# Designing a nanobody against an Apple domain-containing protein

The target is an Apple domain-containing protein from Pseudomonadota: MIKTFKYSILGALLITIPAFSADMVFEKKENILLKGKISTVKTSKKFRNLEACQALCESRSSCAAFTLDTSKGSCTILKNVSKEVSSSNATSGIKQ

The starting nanobody, numbered sequentially along its chain, is: EVQLVESGGGVVQPGGSLRLSCAASGFRFSLFDMYWYRQAAGIERELIASISSLGSTKYVDSVKGRFTISRDNSENTMYLQMNSLRAEDTGLYYCARHVLRASSSGGPYTYWGQGTLVTVSS

Here is the predicted structure of the unmutated complex.
Amino acid sequence: MIKTFKYSILGALLITIPAFSADMVFEKKENILLKGKISTVKTSKKFRNLEACQALCESRSSCAAFTLDTSKGSCTILKNVSKEVSSSNATSGIKQ
Amino acid sequence: EVQLVESGGGVVQPGGSLRLSCAASGFRFSLFDMYWYRQAAGIERELIASISSLGSTKYVDSVKGRFTISRDNSENTMYLQMNSLRAEDTGLYYCARHVLRASSSGGPYTYWGQGTLVTVSS
């Protein structure tokens, strides 16, 4: 007739999933174009915005950084960063 | 937790000097560009100087030649040396760190200190 207490442990395991495990934080580089080893360059309209360009880099484990260049309409995905260049039409992010 | 703590503000006469500090913690300071902003009463915050993780500096025209930004990565501290101060330099001075969080977390975000007050008056 005695109920098992094993069910009480199940609730505690559900709390351990941190909502912020996506601690992927980029350093924002306003007016900076990044140079380095290029992985991919996207020129379609879908990638000509900061959110989409950042998300592309987030989806690739080899991505170290990205540059959105609005004058060229490009999202560049980089494997590393070797240089920073001033550009008033560029916004970049370096993965931390 | 990320913390930025400004210090060194005060009251000075025109032509005077002040040195501001920004003590940083809770992140890898040496890997981030850092920024000084100021806010005069009734005006939105304005960027005045930046320093890259590698020490490269930029200034707005109104402070060029008078202000010098620097960093000491071993102390996790950024500085602003302000010389030849003018009445229009009066305001709250903030250090800042710009990040991009995942888009599900709101994307662009700025970490601010609480500010240090600089008053330039005769």

Every structure and binding outcome here is a prediction, with no experimental measurement behind it.

## The middle of CDR3

Suppose the binder takes on L100R: is that an upgrade? No, it is a large predicted downgrade. L100 lies against target F26, K28, L50 and F66, and its backbone hydrogen-bonds to that of F26. With arginine, the binder cannot be placed reliably, probably because this largely nonpolar patch suits a charge poorly. The starting design remains the parent, the design on which the next step builds.

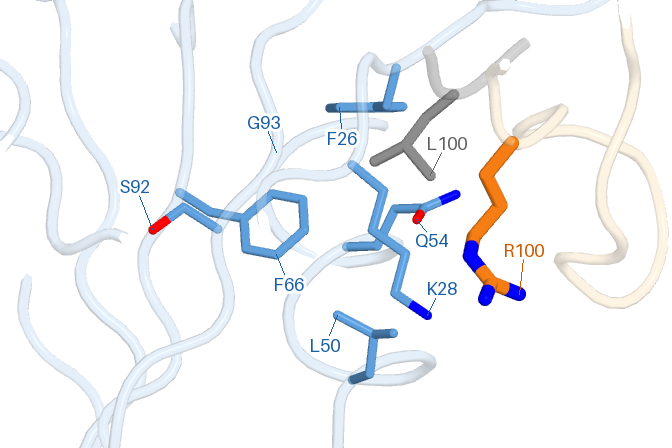
L100R beside target F26, K28, L50 and F66, with the old side chain gray, the new one orange and target residues blue. Here and below, any dashes link polar atoms that lie close in one sampled model; the text goes by what most predictions agree on, which may be fewer bonds.

Would one expect A102K with S105G to bind less well than the parent? No, better binding is expected, and both mutations carry forward. Where A102 only grazes the target, K102 rests against target D23 and pairs backbones with M24. Binder S103 also gains a hydrogen bond to target E58. Position 105 makes no lasting contact either way, but this step cannot separate the mutations' effects.

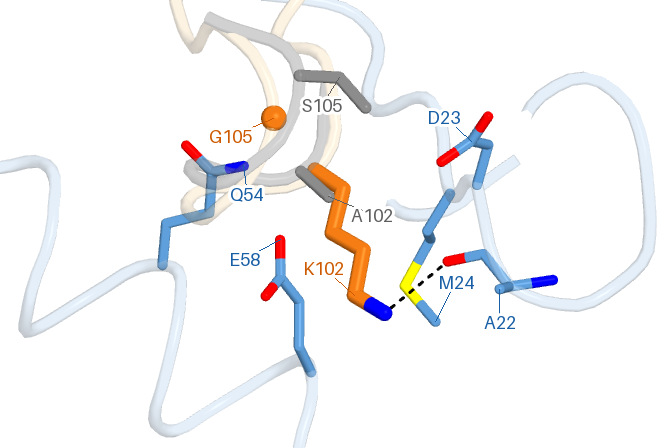
A102K and S105G, with target D23, M24, Q54 and E58.

## CDR1 and the flanks of CDR3

Does D33N strengthen predicted binding? No, predicted binding weakens, and the parent keeps D33. The aspartate forms a salt bridge with target K29 and a backbone hydrogen bond to E27, whereas asparagine merely brushes target K29 and I32. In this pose, those losses seem to outweigh any relief from removing a negative charge near target E27 and E84.

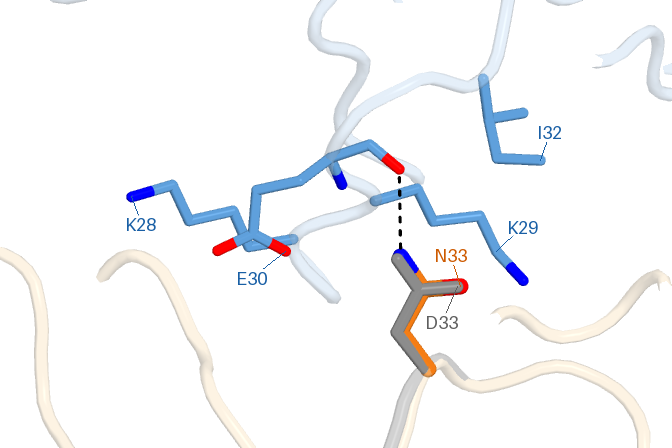
D33N near target K28, K29, E30 and I32, with the old binder laid onto the new pose.

Does Y111V hurt or help? It hurts predicted binding badly and is not kept. Binder Y111 has no persistent contact with the target, yet the valine variant finds no dependable binding position. The contacts do not explain this.

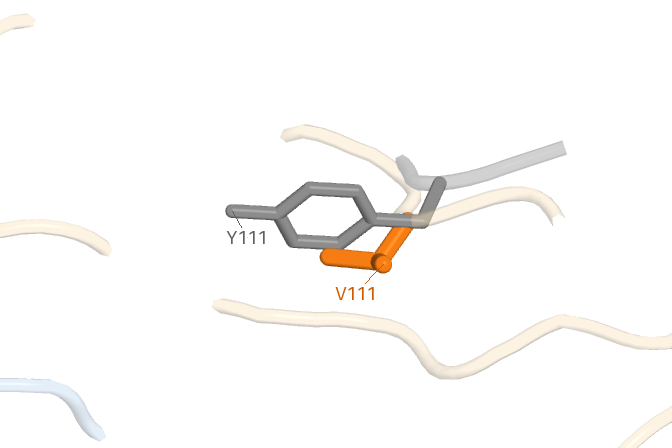
Y111V, with no target residue near enough to draw.

Would H98D with K102A tighten or loosen the grip? The modelled grip loosens greatly, so both are dropped. Binder H98 leans on target K28 and pairs with its backbone, while D98 hardly reaches it. A102 keeps the backbone bond to target M24 but gives up the lysine's packing against D23. Either mutation, or both, could be responsible.

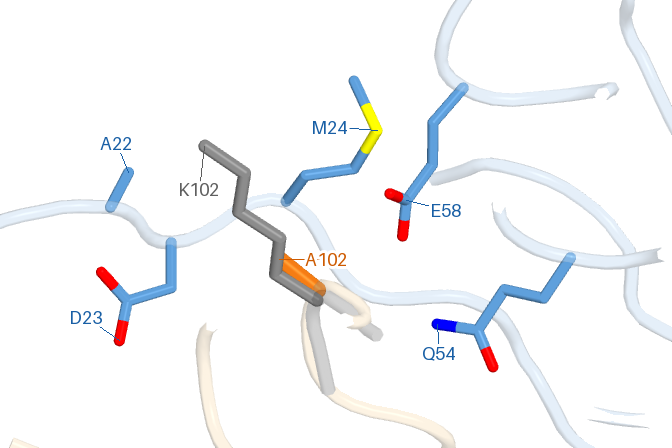
K102A, with target D23, M24, Q54 and E58.

Suppose L31Y is swapped in: is that an upgrade? No, it is a predicted downgrade, and L31 stays. Leucine and tyrosine both only skim target E27 and Q96, so the contacts offer no clear reason.

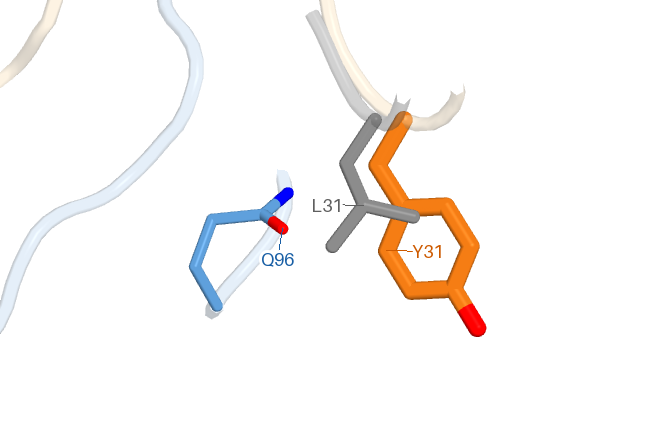
L31Y beside target Q96.

Should F32L be expected to bind less well than the parent? No, the prediction improves, and this variant becomes the parent. F32 lies against target E27 and Q96; L32 keeps only E27, and the binder shifts. Binder L31 gains a backbone hydrogen bond to target K29, and binder L54 settles against target I32 and E84. Binder D33 loses its backbone bond to target E27 but escapes the like charges of E27 and E84. The smaller side chain may allow a better overall seating.

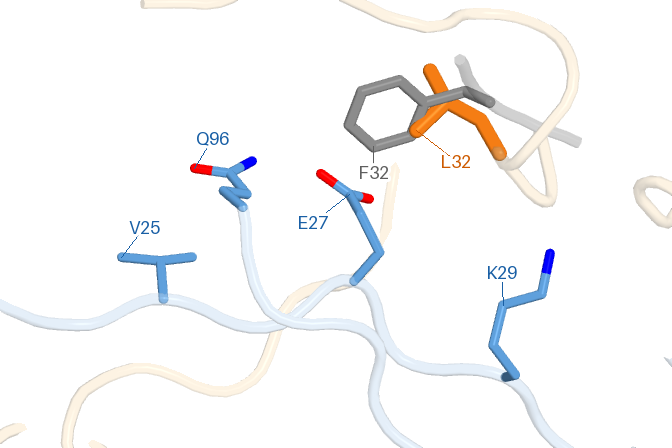
F32L among target V25, E27, K29 and Q96.

## Facing target F26 and K29

Is L100E predicted to strengthen binding? No, computed binding is far weaker, and the parent is unchanged. Leucine's fit against target F26, K28, L50, Q54 and F66 gives way to a complex too uncertain to interpret. Since glutamate and arginine both fare badly, the patch appears to favor a hydrophobic side chain over either charge.

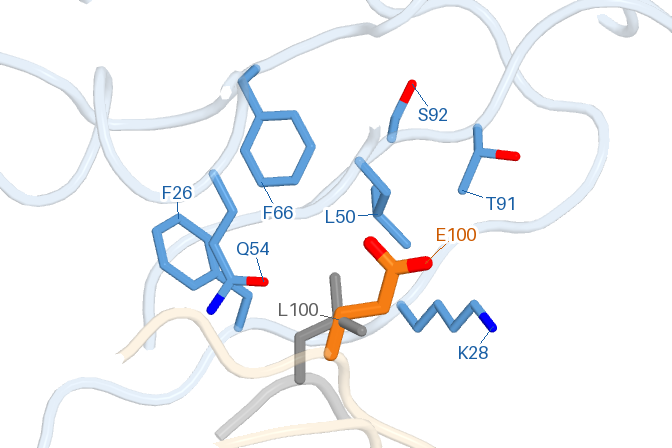
L100E laid onto the parent's pose, near target F26, K28, L50, Q54 and F66.

Is D33T a help or a hindrance? It is a severe hindrance to predicted binding and is discarded. The salt bridge to target K29 becomes a hydrogen bond, and the pose moves. Binder L31 and S53 lose their hydrogen bonds to that lysine, and binder L54 leaves target I32. The branched threonine may support this arrangement poorly.

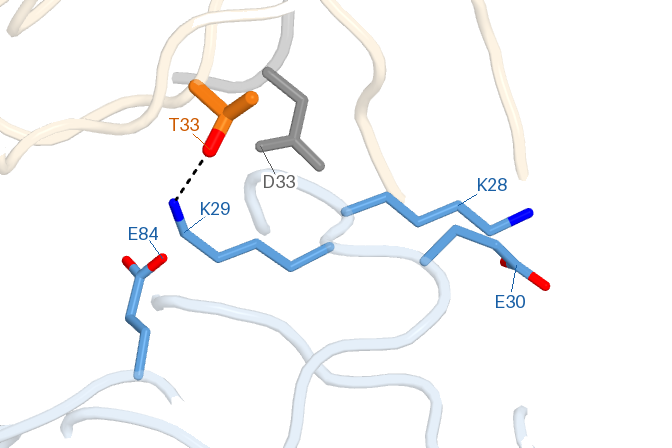
D33T with target K28, K29, E30 and E84.

Would L31E tighten or loosen the hold on the target? It is predicted to loosen it, so leucine remains. The backbone hydrogen bond to target K29 survives, but packing against target I94 disappears. Glutamate is plausibly a poorer partner for that nonpolar side chain.

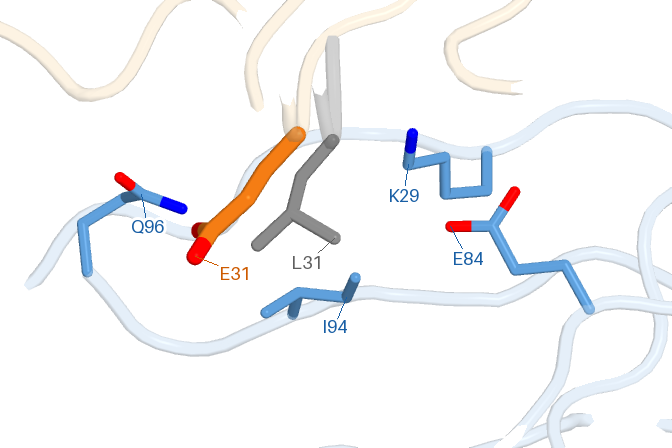
L31E with target K29, E84, I94 and Q96.

Suppose D33N is made in the present parent: is it an upgrade? Yes, it is a predicted upgrade, and it carries forward. N33 trades the salt bridge for packing against target K29 and a hydrogen bond to the backbone of E30. Binder Y35 and H98 also gain hydrogen bonds to target E30. The same mutation fares worse before F32L, which suggests that the shifted pose gives the neutral amide a partner it otherwise lacks.

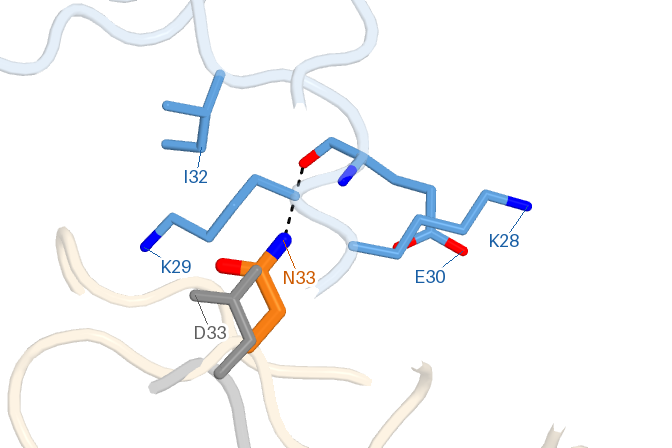
D33N with target K28, K29, E30 and I32.

## CDR2 and the length of CDR3

Is the K58R variant predicted to bind less well than the parent? No, comparable binding is expected, and the parent keeps K58. This CDR2 lysine sits at the fringe of the interface, just reaching target N31. Arginine preserves the charge and adds only a glancing contact with target S88.

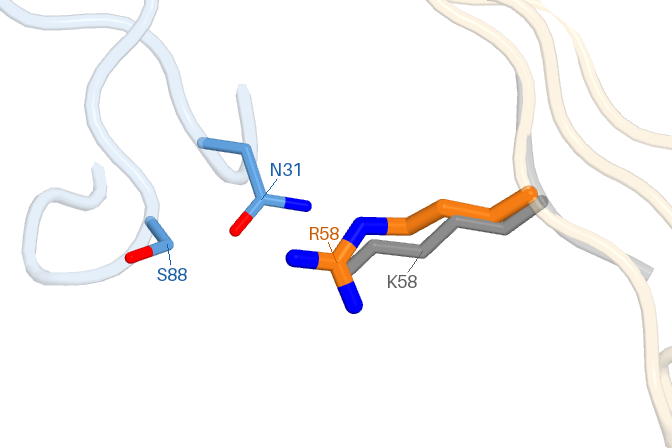
K58R near target N31 and S88.

Does H98N make predicted binding stronger? No, modelled binding gets weaker, and H98 stays. Asparagine preserves the packing and backbone pairing with target K28 but loses the hydrogen bond to E30, perhaps because it is shorter than histidine.

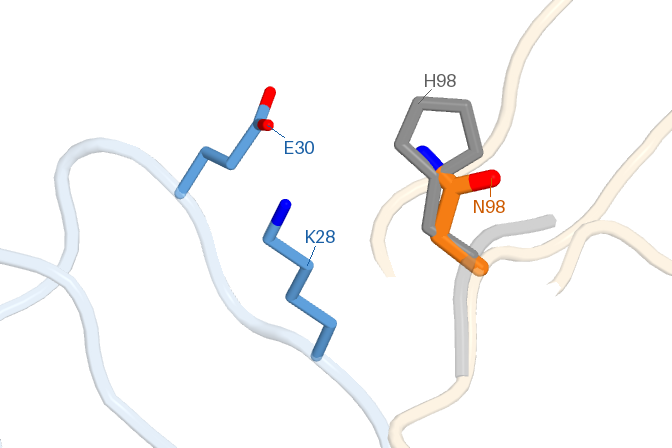
H98N beside target K28 and E30.

Does S103G help or hurt? It hurts in the prediction and is left behind. S103 nestles against target Q54 and A55 and hydrogen-bonds to E58 through both backbone and side chain. Glycine scarcely meets that glutamate, probably because it lacks the hydroxyl and makes the loop more flexible.

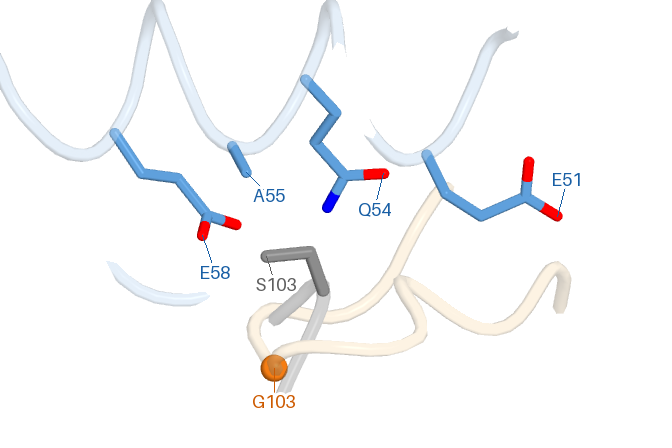
S103G facing target E51, Q54, A55 and E58.

Would Y111V tighten or loosen the present parent's grip? It tightens the predicted grip and is kept. Tyrosine has no stable target contact, whereas valine lies against target M24, a suitable hydrophobic partner. Binder Y109 joins it there, and binder H98 gains packing against target E30. The reversal from the earlier Y111V step presumably reflects the seating that comes with F32L and D33N.

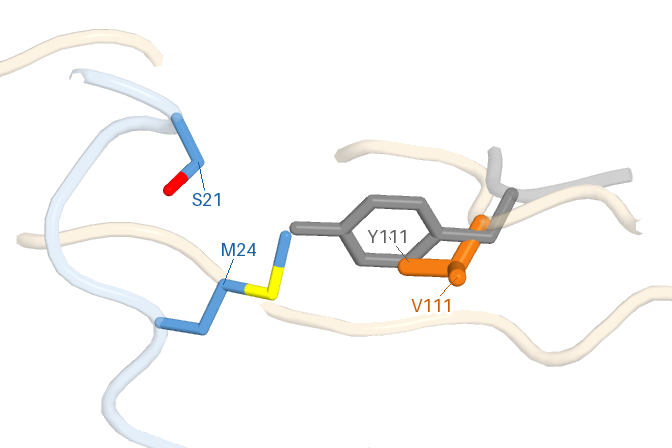
Y111V near target S21 and M24.

Suppose L100R and V111Y go in together: is that an upgrade? No, it is a steep predicted downgrade, and neither is kept. In the parent, L100 covers the patch around target F26 and V111 meets target M24; the variant has no trustworthy placement. Earlier steps disfavor each mutation separately, so both may contribute.

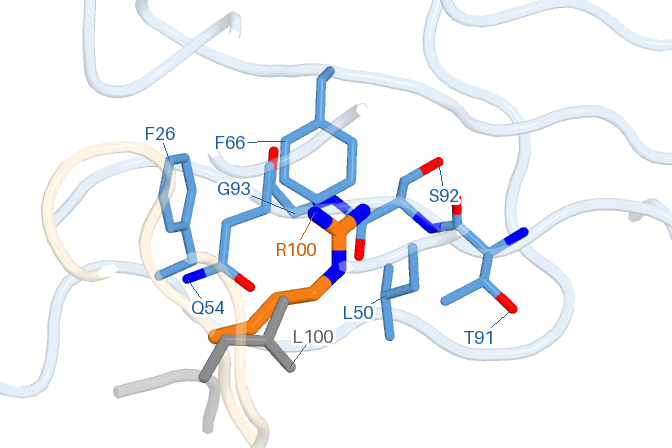
L100R laid onto the parent's pose, near target F26, L50, Q54 and F66.

## The whole interface

Which design comes out best? It carries F32L, D33N, A102K, S105G and Y111V, has a confidently modelled interface, and is predicted to bind far better than the start.

Its sequence is: EVQLVESGGGVVQPGGSLRLSCAASGFRFSLLNMYWYRQAAGIERELIASISSLGSTKYVDSVKGRFTISRDNSENTMYLQMNSLRAEDTGLYYCARHVLRKSSGGGPYTVWGQGTLVTVSS

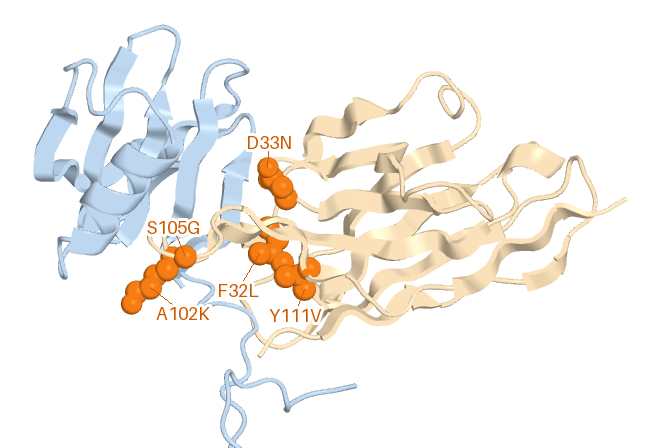
The final complex, with the target pale blue, the binder pale orange and side chains that differ from the start as orange spheres.

What does this target want from a binder? The predictions favor a CDR3 whose backbone pairs with target D23, V25, F26 and K28. Along that loop they favor hydrophobic L100 on the target's F26, L50 and F66 patch, H98 reaching target E30, and the S103 hydroxyl at target E58. Binder K102 lies against target D23, and compact, nonpolar V111 against target M24.

In CDR1 they favor leucines at 31 and 32 and, once L32 is present, an amide at 33. This seating lets CDR2's S53 hydrogen-bond to target K29 and E84 while its neighbor L54 covers target I32.

The predictions disfavor a charge at binder position 100, threonine at 33, asparagine at 98, glycine at 103, and tyrosine or glutamate at 31. They also favor judging each mutation in its context, since D33N and Y111V each weaken predicted binding in one parent and improve it in another.